Researcher: How does an antibody grip a surface where hydrophobic side chains on strands lie beside charged and polar loops? That is the problem at this site on a ubiquitin-like domain-containing protein from Cypriniformes.

The target: MEFQVYLKINKDTIKTITLATSNEAIGKPTVKDLKKKALSHFPGVTDPEQLRLIYNGKDLEGDEKLEHYGIQKLDVIQAIMKMRGGKEIPRTQAMACMFFSM

The starting antibody Fv: VH: QVQLVQSGAEVKKPGSSVKVSCKASGYTFKDYTISWVRQAPGQGLEWIGGIVTMIDDANYNAKFQGRVTITVDKSTTTAYMELSSLRSEDTAVYFCARSDLERPFYGMDVWGQGTTVTVSS VL: DIQMTQSPSSLSASVGDRVTITCKASQSIFSRLAWYQQKPGKAPKFLIYAASSLYSGVPDRFSGSGSGTDFTLTISSLQPEDFATYFCQQNKHDPRTFGQGTKLEIK

Backbone model:
């Protein structure tokens, strides 16, 4: 039994990420686990902390389990590189853009 | 204006196939899933399957056991649902509907007008 | 598969009445529940998402509540245009499943 999510790495690209296999008794992957698996889709990025993950308009905290955010199989999670110099896109602006794109 | 426009009514014989189209307009097609839902006369709603249009990843209700194929043509922003080996119990109105790919708590916010498929001898 | 069970199956009410429709999931769906309104010969209309959030343009006489397995749709003061069939739908995982529907008729 696999636990997979969709990872949107840019406006045109979604990748399927497998986070657990059918024999995983706990099956409780963390945001950090997802960031590590996402690195292969961001050439030149070696530090998971350079990635920002967004789900349902919320920034995901690295040590939290995905279940904490209510993430289910085949949900879409957006992956964004943090701005140069460590600054992040303000959460309110990112959420506003996401909701207004409807 | 966001719109899903479906192909016209079909009358089919048992054992044949039907292909229903769903033309999307007024929004960015790749940002939504397209689901297919049917409703037999006087009955409730039944989810047939859906497709993540950006990557052509279709998922199906196991009840249709390999009889259904859902596809998209991104160049015409059109989704298709083909149901084969038709039976009389497949007589229903078939709807397409979109769901926002990035809003997992949203349901199907815009629906097509429905396509009546009648399966009879 | 997650089964969704609505009650009642049908209900008669008058304009101005307060009505309540319930929906029960066979397992926890957290708040991944939507409500739809359907009139005869028409496609369903999206009303409520995330159990309690109104979709754009839906009148505020509609409200939803619940989490886990037990959910409620309430119409606080029925209007003539509210006589329809109402469906709940879970969107936790595939296959997406609907309740059997609740037909709301004029008394």
């Amino acid at each position: 039994m696999e636990f997979q999510v969709y990872l949107k790495i840019n406006k045109d690209t979604i990748k399927t990420i497998t986070l657990a296999t059918s024999n995983e008794a706990i099956g409780k992957p963390t945001v950090k686990d997802l960031k590590k698996k996402a690195l292969s889709h961001f050439p030149g990025v070696t530090d998971p902390e350079q990635l920002r993950l967004i789900y349902n308009g919320k920034d995901l905290e690295g040590d939290e389990k995905l279940e904490h955010y209510g993430i289910q199989k085949l949900d879409v999670i957006q992956a964004i590189m943090k701005m140069r110099g460590g600054k992040e896109i303000p959460r309110t602006q990112a959420m506003a853009c996401m909701f207004f794109s409807m | 204006q966001v719109q899903l426009v479906q192909s016209g009514a079909e009358v089919k014989k048992p054992g044949s196939s039907v292909k229903v189209s769903c033309k999307a307009s007024g929004y960015t097609f790749k940002d939504y899933t397209i689901s297919w839902v049917r409703q037999a006369p006087g009955q409730g709603l039944e989810w047939i399957g859906g497709i993540v249009t950006m990557i052509d990843d279709a998922n199906y209700n196991a009840k249709f056991q390999g009889r259904v194929t859902i596809t998209v043509d991104k160049s015409t922003t059109t989704a298709y649902m083909e149901l084969s080996s038709l039976r009389s119990e497949d007589t229903a109105v078939y709807f397409c509907a979109r769901s926002d790919l990035e809003r997992p708590f949203y349901g199907m916010d815009v629906w097509g007008q429905g396509t009546t498929v009648t399966v009879s001898s | 598969d997650i089964q969704m069970t609505q009650s009642p199956s049908s209900l008669s009410a008058s304009v101005g009445d307060r009505v309540t429709i319930t929906c029960k999931a066979s397992q926890s769906i957290f708040s991944r529940l939507a409500w739809y309104q359907q009139k005869p010969g028409k496609a369903p209309k999206f009303l409520i998402y995330a159990a309690s959030s109104l979709y754009s343009g839906v009148p505020d006489r509609f409200s939803g509540s619940g989490s886990g397995t037990d959910f409620t749709l309430t119409i606080s003061s029925l209007q003539p245009e509210d006589f329809a069939t109402y469906f709940c739908q879970q969107n936790k995982h595939d296959p997406r499943t609907f309740g059997q529907g609740t037909k709301l008729e004029i008394k």

Modeller: Every structure and outcome here reflects a prediction of the interface, not a laboratory measurement. Numbering is sequential along each chain, and each mutant is compared with the baseline, the best design so far.

Researcher: Heavy-chain R103, in CDR-H3, has no steady target contact. Does R103T push affinity up or down?

Modeller: Far down, in the prediction. The mutant has no reliable pose, and the contacts don't explain why.

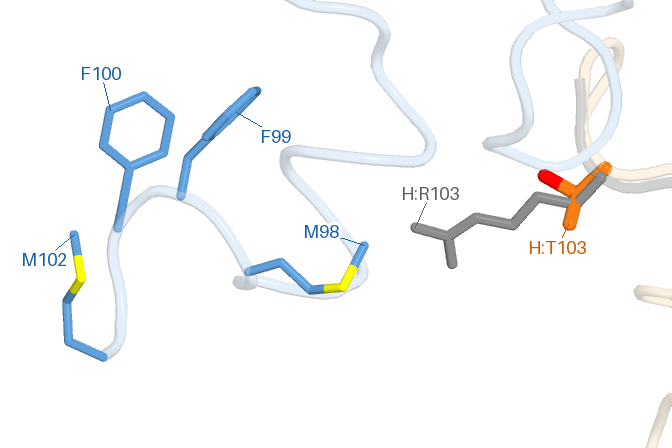
Heavy-chain R103T, with the old side chain gray, the new one orange, and target M98, F99, F100 and M102 blue. The close-ups each come from a single predicted structure, whose polar contacts are dashed; the discussion ignores those that don't recur across predictions.

Researcher: Heavy-chain Y32, in CDR-H1, also lacks a steady contact. Is Y32E tolerated without loss of affinity?

Modeller: No, much predicted affinity is lost, and placement becomes uncertain. The ring may support the antibody's own loops.

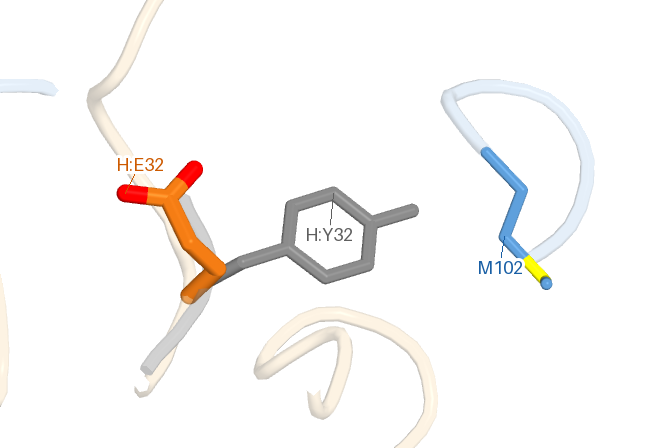
Heavy-chain Y32E laid onto the baseline pose, with target M102.

Researcher: Heavy-chain M54, in CDR-H2, lies against target D12, T13 and I14. Does M54Y make the antibody less effective at binding?

Modeller: Yes, far less effective, as modelled. No convincing pose emerges, perhaps because a rigid ring cannot follow the surface as flexible methionine does.

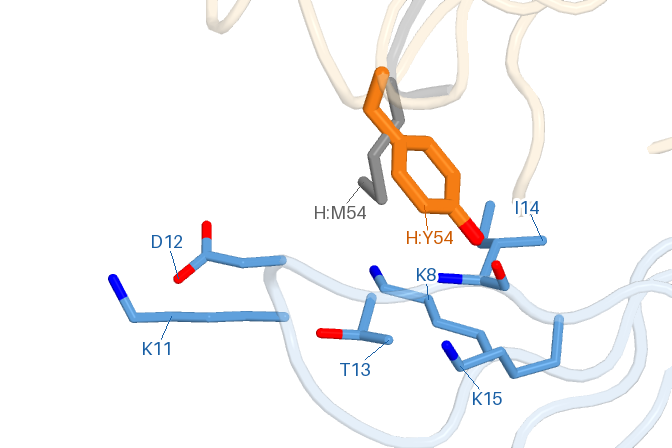
Heavy-chain M54Y laid onto the baseline pose, with target D12, T13 and I14.

Researcher: Heavy-chain L101, in CDR-H3, touches target V76. Would L101Y bind more weakly than the baseline, or more strongly?

Modeller: More weakly, by prediction. Its pose is uncertain, but tyrosine may be too bulky for this spot.

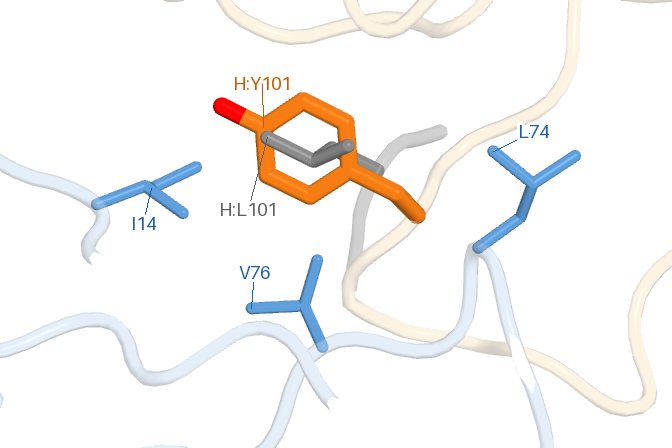
Heavy-chain L101Y with target I14, L74 and V76.

Researcher: Back at heavy-chain R103, with no steady partner, should I expect R103E to leave binding intact or change it?

Modeller: Expect a large change for the worse, with no settled pose. Since neutral and acidic replacements both suffer, arginine may contribute through charge or loop shape.

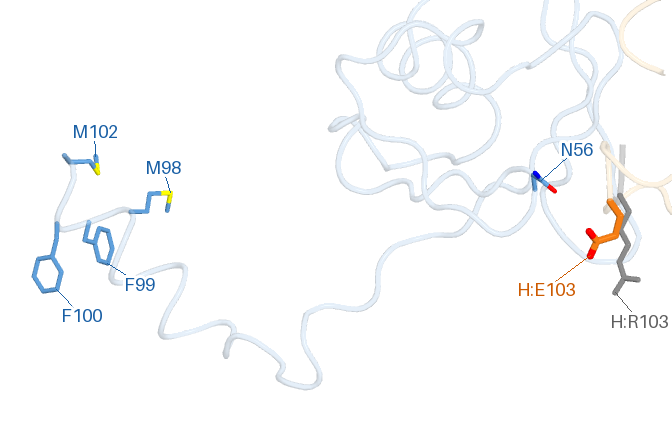
Heavy-chain R103E with target N56, M98, F99, F100 and M102.

Researcher: Heavy-chain F105, in CDR-H3, rests on target N56. Does F105P move affinity up or down?

Modeller: Sharply down, as computed. The complex has no dependable arrangement, possibly because proline constrains the backbone and removes its amide hydrogen.

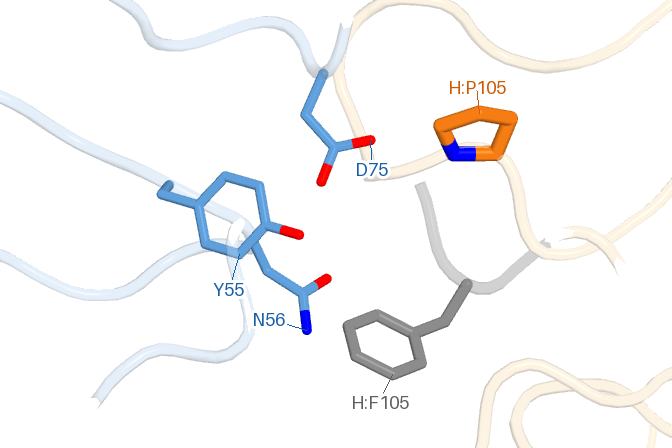
Heavy-chain F105P laid onto the baseline pose, with target Y55, N56 and D75.

Researcher: Heavy-chain I55, in CDR-H2, sits against target Y6 and I14. Is I55L tolerated?

Modeller: No, predicted affinity falls steeply, and no clear pose remains. The two residues are the same size, so the position of the branch may matter.

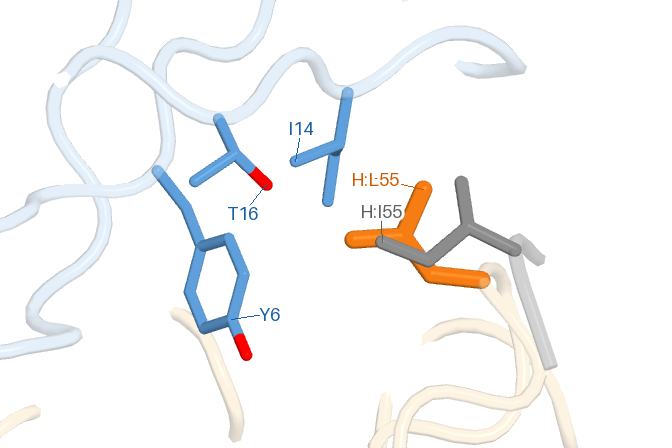
Heavy-chain I55L with target Y6, I14 and T16.

Researcher: Returning to heavy-chain F105, against target N56, does F105T render binding less effective?

Modeller: No, it is predicted to be more effective, and this becomes the baseline. Threonine hydrogen-bonds to target N56, plausibly suiting that amide better than a ring does. Heavy-chain E102 gains a salt bridge to target R91 and heavy-chain P104 reaches target D75, while heavy-chain D57 loses its packing against target Y6.

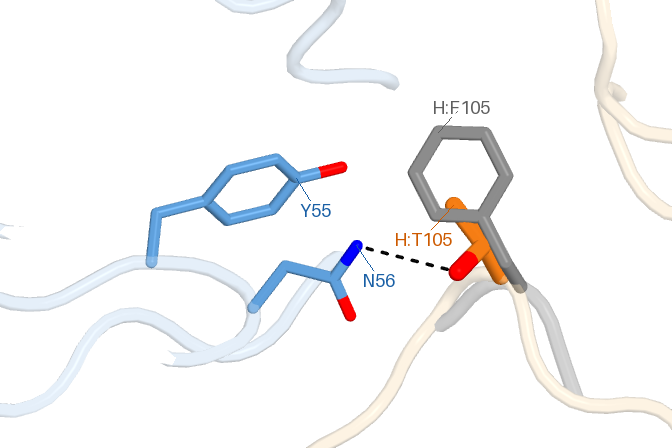
Heavy-chain F105T with target Y55 and N56.

Researcher: Light-chain K92, in CDR-L3, leans on target Q72. Would K92Y bind more weakly or more strongly?

Modeller: More weakly, the prediction suggests. Tyrosine still meets target Q72, but light-chain F30 no longer does, and the bridge to target R91 disappears. The ring may unsettle neighbouring packing.

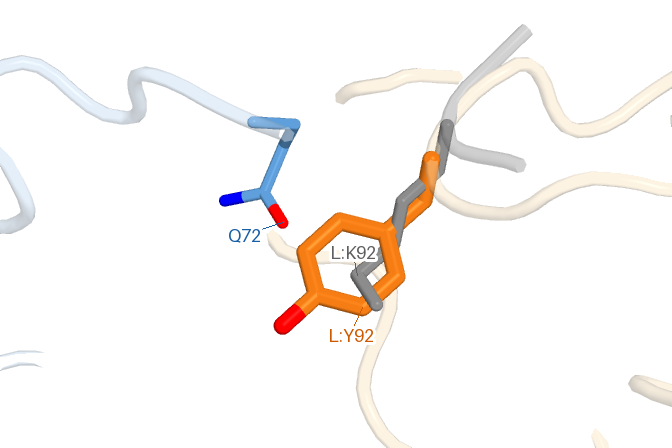
Light-chain K92Y with target Q72.

Researcher: Heavy-chain P104, in CDR-H3, contacts target Y55, N56 and D75. Does P104K leave binding intact or change it?

Modeller: It changes predicted binding for the worse. Lysine touches target D75 and hydrogen-bonds to the target's L74 backbone, but abandons Y55 and N56. Among other shifts, heavy-chain T105 loses its hydrogen bond, and the losses apparently outweigh the gains.

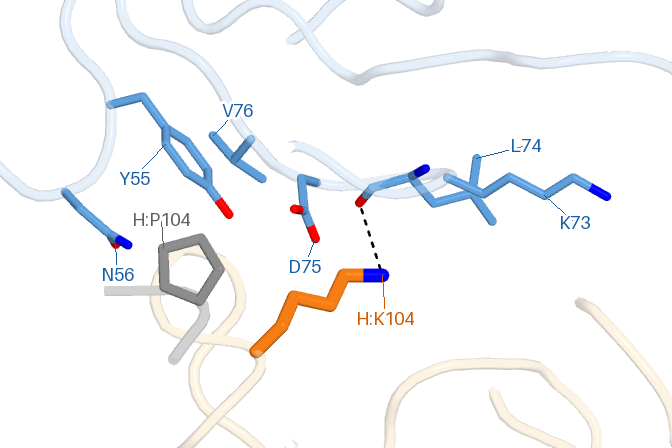
Heavy-chain P104K with target Y55, N56, L74 and D75.

Researcher: Heavy-chain M54 now spans target K11 through I14. Does M54S send affinity up or down?

Modeller: Far down, as modelled, leaving no trustworthy pose. With small serine and bulky tyrosine both disfavored, this stretch seems to need a long, flexible, nonpolar partner.

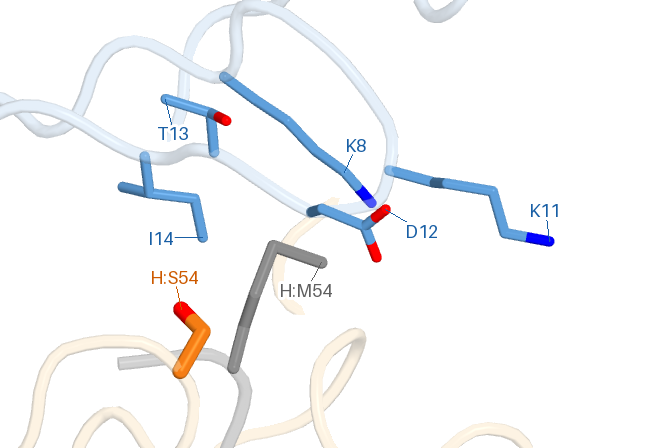
Heavy-chain M54S with target K11, D12, T13 and I14.

Researcher: Light-chain D94, in CDR-L3, makes no consistent target contact. Is D94W tolerated without loss of affinity?

Modeller: Yes, predicted affinity even improves, so it joins heavy-chain F105T in the baseline. Tryptophan covers target L74, probably burying hydrophobic surface that aspartate leaves exposed. The bridge to target R91 goes, so it appears dispensable.

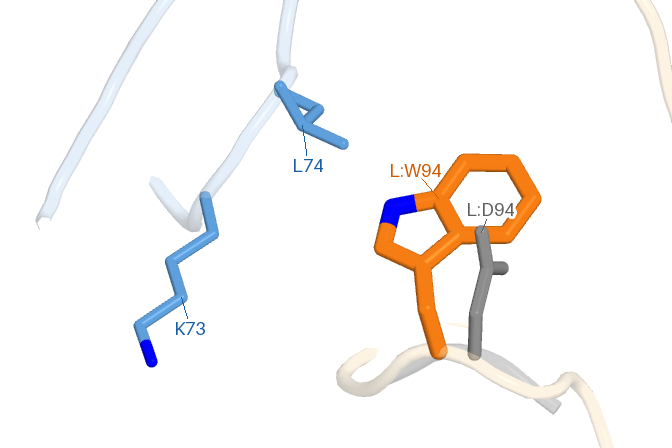
Light-chain D94W with target K73 and L74.

Researcher: Heavy-chain P104 still meets target Y55, N56 and D75. Does P104N make binding less effective?

Modeller: No, more effective by prediction, and it is carried forward too. Asparagine stays against target Y55 and D75, and hydrogen-bonds to the target's V76 backbone and, through both backbone and side chain, to target N56. This network probably outweighs the hydrogen bond that heavy-chain T105 loses. Heavy-chain L101 also reaches target I14.

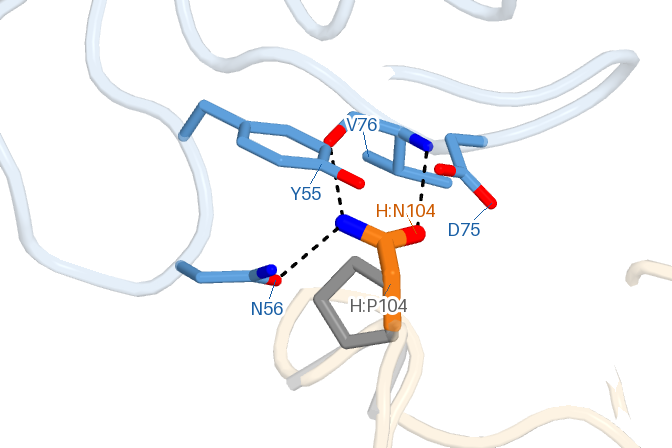
Heavy-chain P104N with target Y55, N56, D75 and V76.

Researcher: With heavy-chain L101 against target I14 and V76, would L101M bind more weakly or more strongly?

Modeller: Probably neither; the predictions are roughly equal, so leucine stays. Methionine only grazes both residues. Given the tyrosine result, a moderately sized nonpolar side chain may suffice.

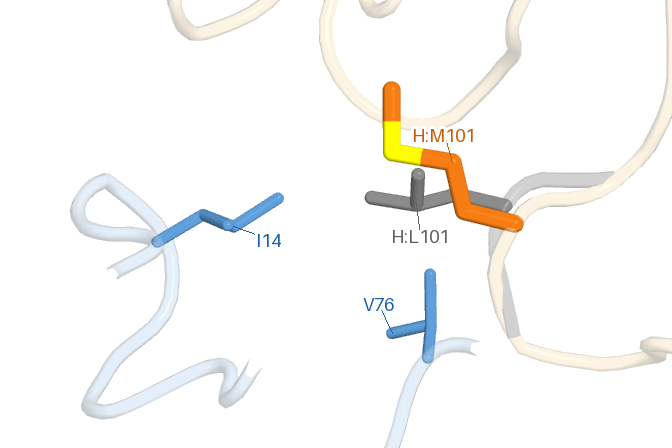
Heavy-chain L101M with target I14 and V76.

Researcher: Heavy-chain V52, in CDR-H2, touches target Y6. Should I expect V52F to leave binding intact or change it?

Modeller: Expect a change for the worse. Phenylalanine still touches target Y6, so the contacts offer no explanation, though crowding is possible.

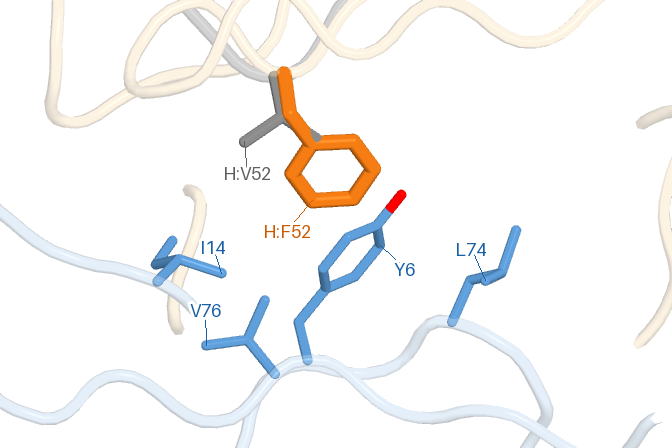
Heavy-chain V52F with target Y6, I14, L74 and V76.

Researcher: Heavy-chain N104 hydrogen-bonds to target N56 and V76. Does N104T push affinity up or down?

Modeller: Far down, as computed. Threonine gains a hydrogen bond to target Y55 and keeps its backbone bond to target N56, but loses the side-chain bond to N56 and the bond to the target's V76 backbone. Its short, branched shape probably cannot stand in for the amide.

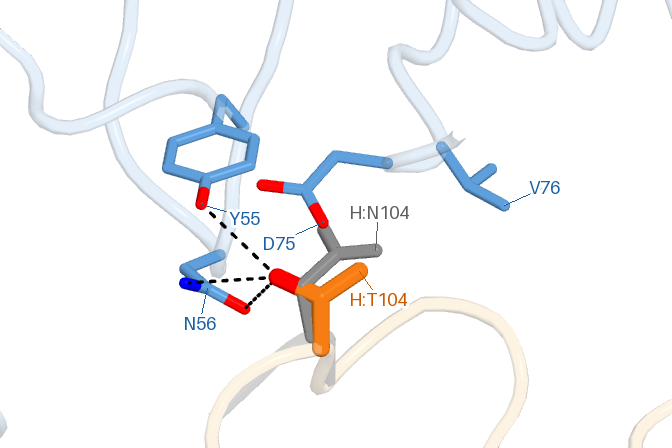
Heavy-chain N104T with target Y55, N56, D75 and V76.

Researcher: Heavy-chain N59, in CDR-H2, only brushes target Y6 and L74. Is N59D tolerated?

Modeller: No, predicted affinity drops greatly. Aspartate still brushes target L74, and so small a contact change hardly explains the loss. A negative charge may be costly beside this hydrophobic patch.

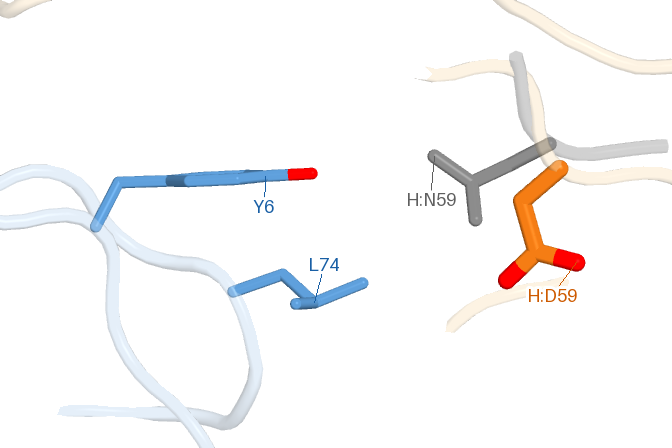
Heavy-chain N59D with target Y6 and L74.

Researcher: At heavy-chain N104 again, bonded to target N56 and V76, does N104S render binding less effective?

Modeller: Yes, less effective in the prediction, though the loss is smaller than with threonine. Serine keeps the backbone-mediated bonds with target N56 and V76 but lacks the side-chain bond to N56, which may explain its intermediate standing.

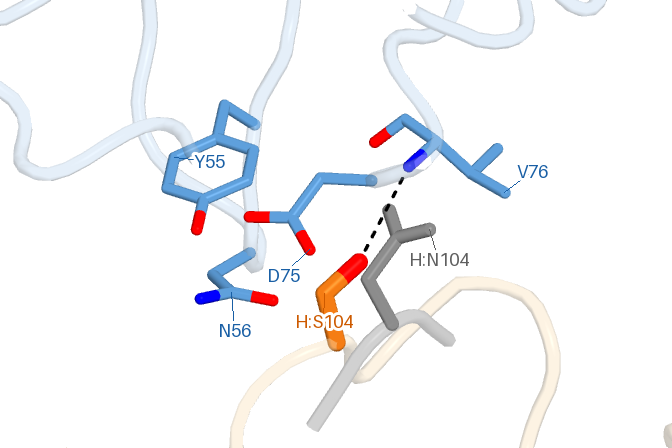
Heavy-chain N104S with target Y55, N56, D75 and V76.

Researcher: Which design ranks best overall?

Modeller: The one combining heavy-chain P104N and F105T with light-chain D94W. It is predicted to bind far better than the start, with a confidently modelled interface.

Its sequence: VH: QVQLVQSGAEVKKPGSSVKVSCKASGYTFKDYTISWVRQAPGQGLEWIGGIVTMIDDANYNAKFQGRVTITVDKSTTTAYMELSSLRSEDTAVYFCARSDLERNTYGMDVWGQGTTVTVSS VL: DIQMTQSPSSLSASVGDRVTITCKASQSIFSRLAWYQQKPGKAPKFLIYAASSLYSGVPDRFSGSGSGTDFTLTISSLQPEDFATYFCQQNKHWPRTFGQGTKLEIK

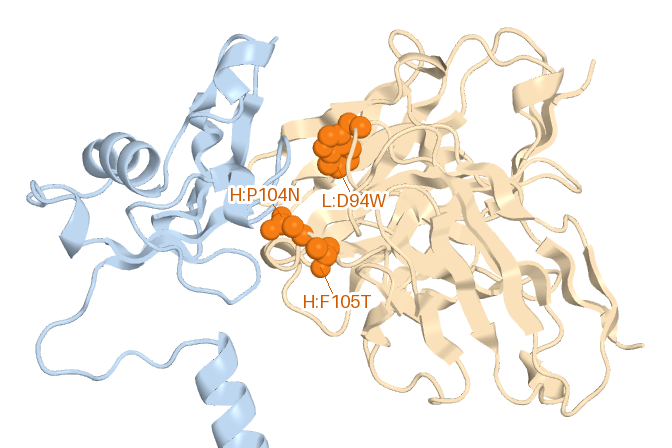
The final complex, with the target pale blue, the antibody pale orange, and side chains that differ from the start as orange spheres.

Researcher: So what does this target want from a binder?

Modeller: Along the target's strands, around Y6, I14 and V76, the predictions favor closely fitted nonpolar side chains: heavy-chain V52, M54 and I55, with leucine or methionine at 101. Target L74 suits light-chain W94, which in the final model also hydrogen-bonds to the target's K73 backbone.

Near target N56, they favor compact polar residues, with asparagine at heavy-chain 104 and threonine at 105, although that threonine ends without a steady contact. Heavy-chain K30 and E102 and light-chain R32 form salt bridges with target D12, K8 and D75 respectively, and heavy-chain D57 hydrogen-bonds to target Y6, but no mutant tests these.

The predictions disfavor aromatic rings at heavy-chain 52, 54 and 101 and light-chain 92. In the heavy chain they also disfavor serine at 54, lysine, threonine or serine at 104, proline at 105, and even the modest-looking I55L and N59D. They favor keeping heavy-chain Y32 and R103, which appear to matter without steadily touching the target.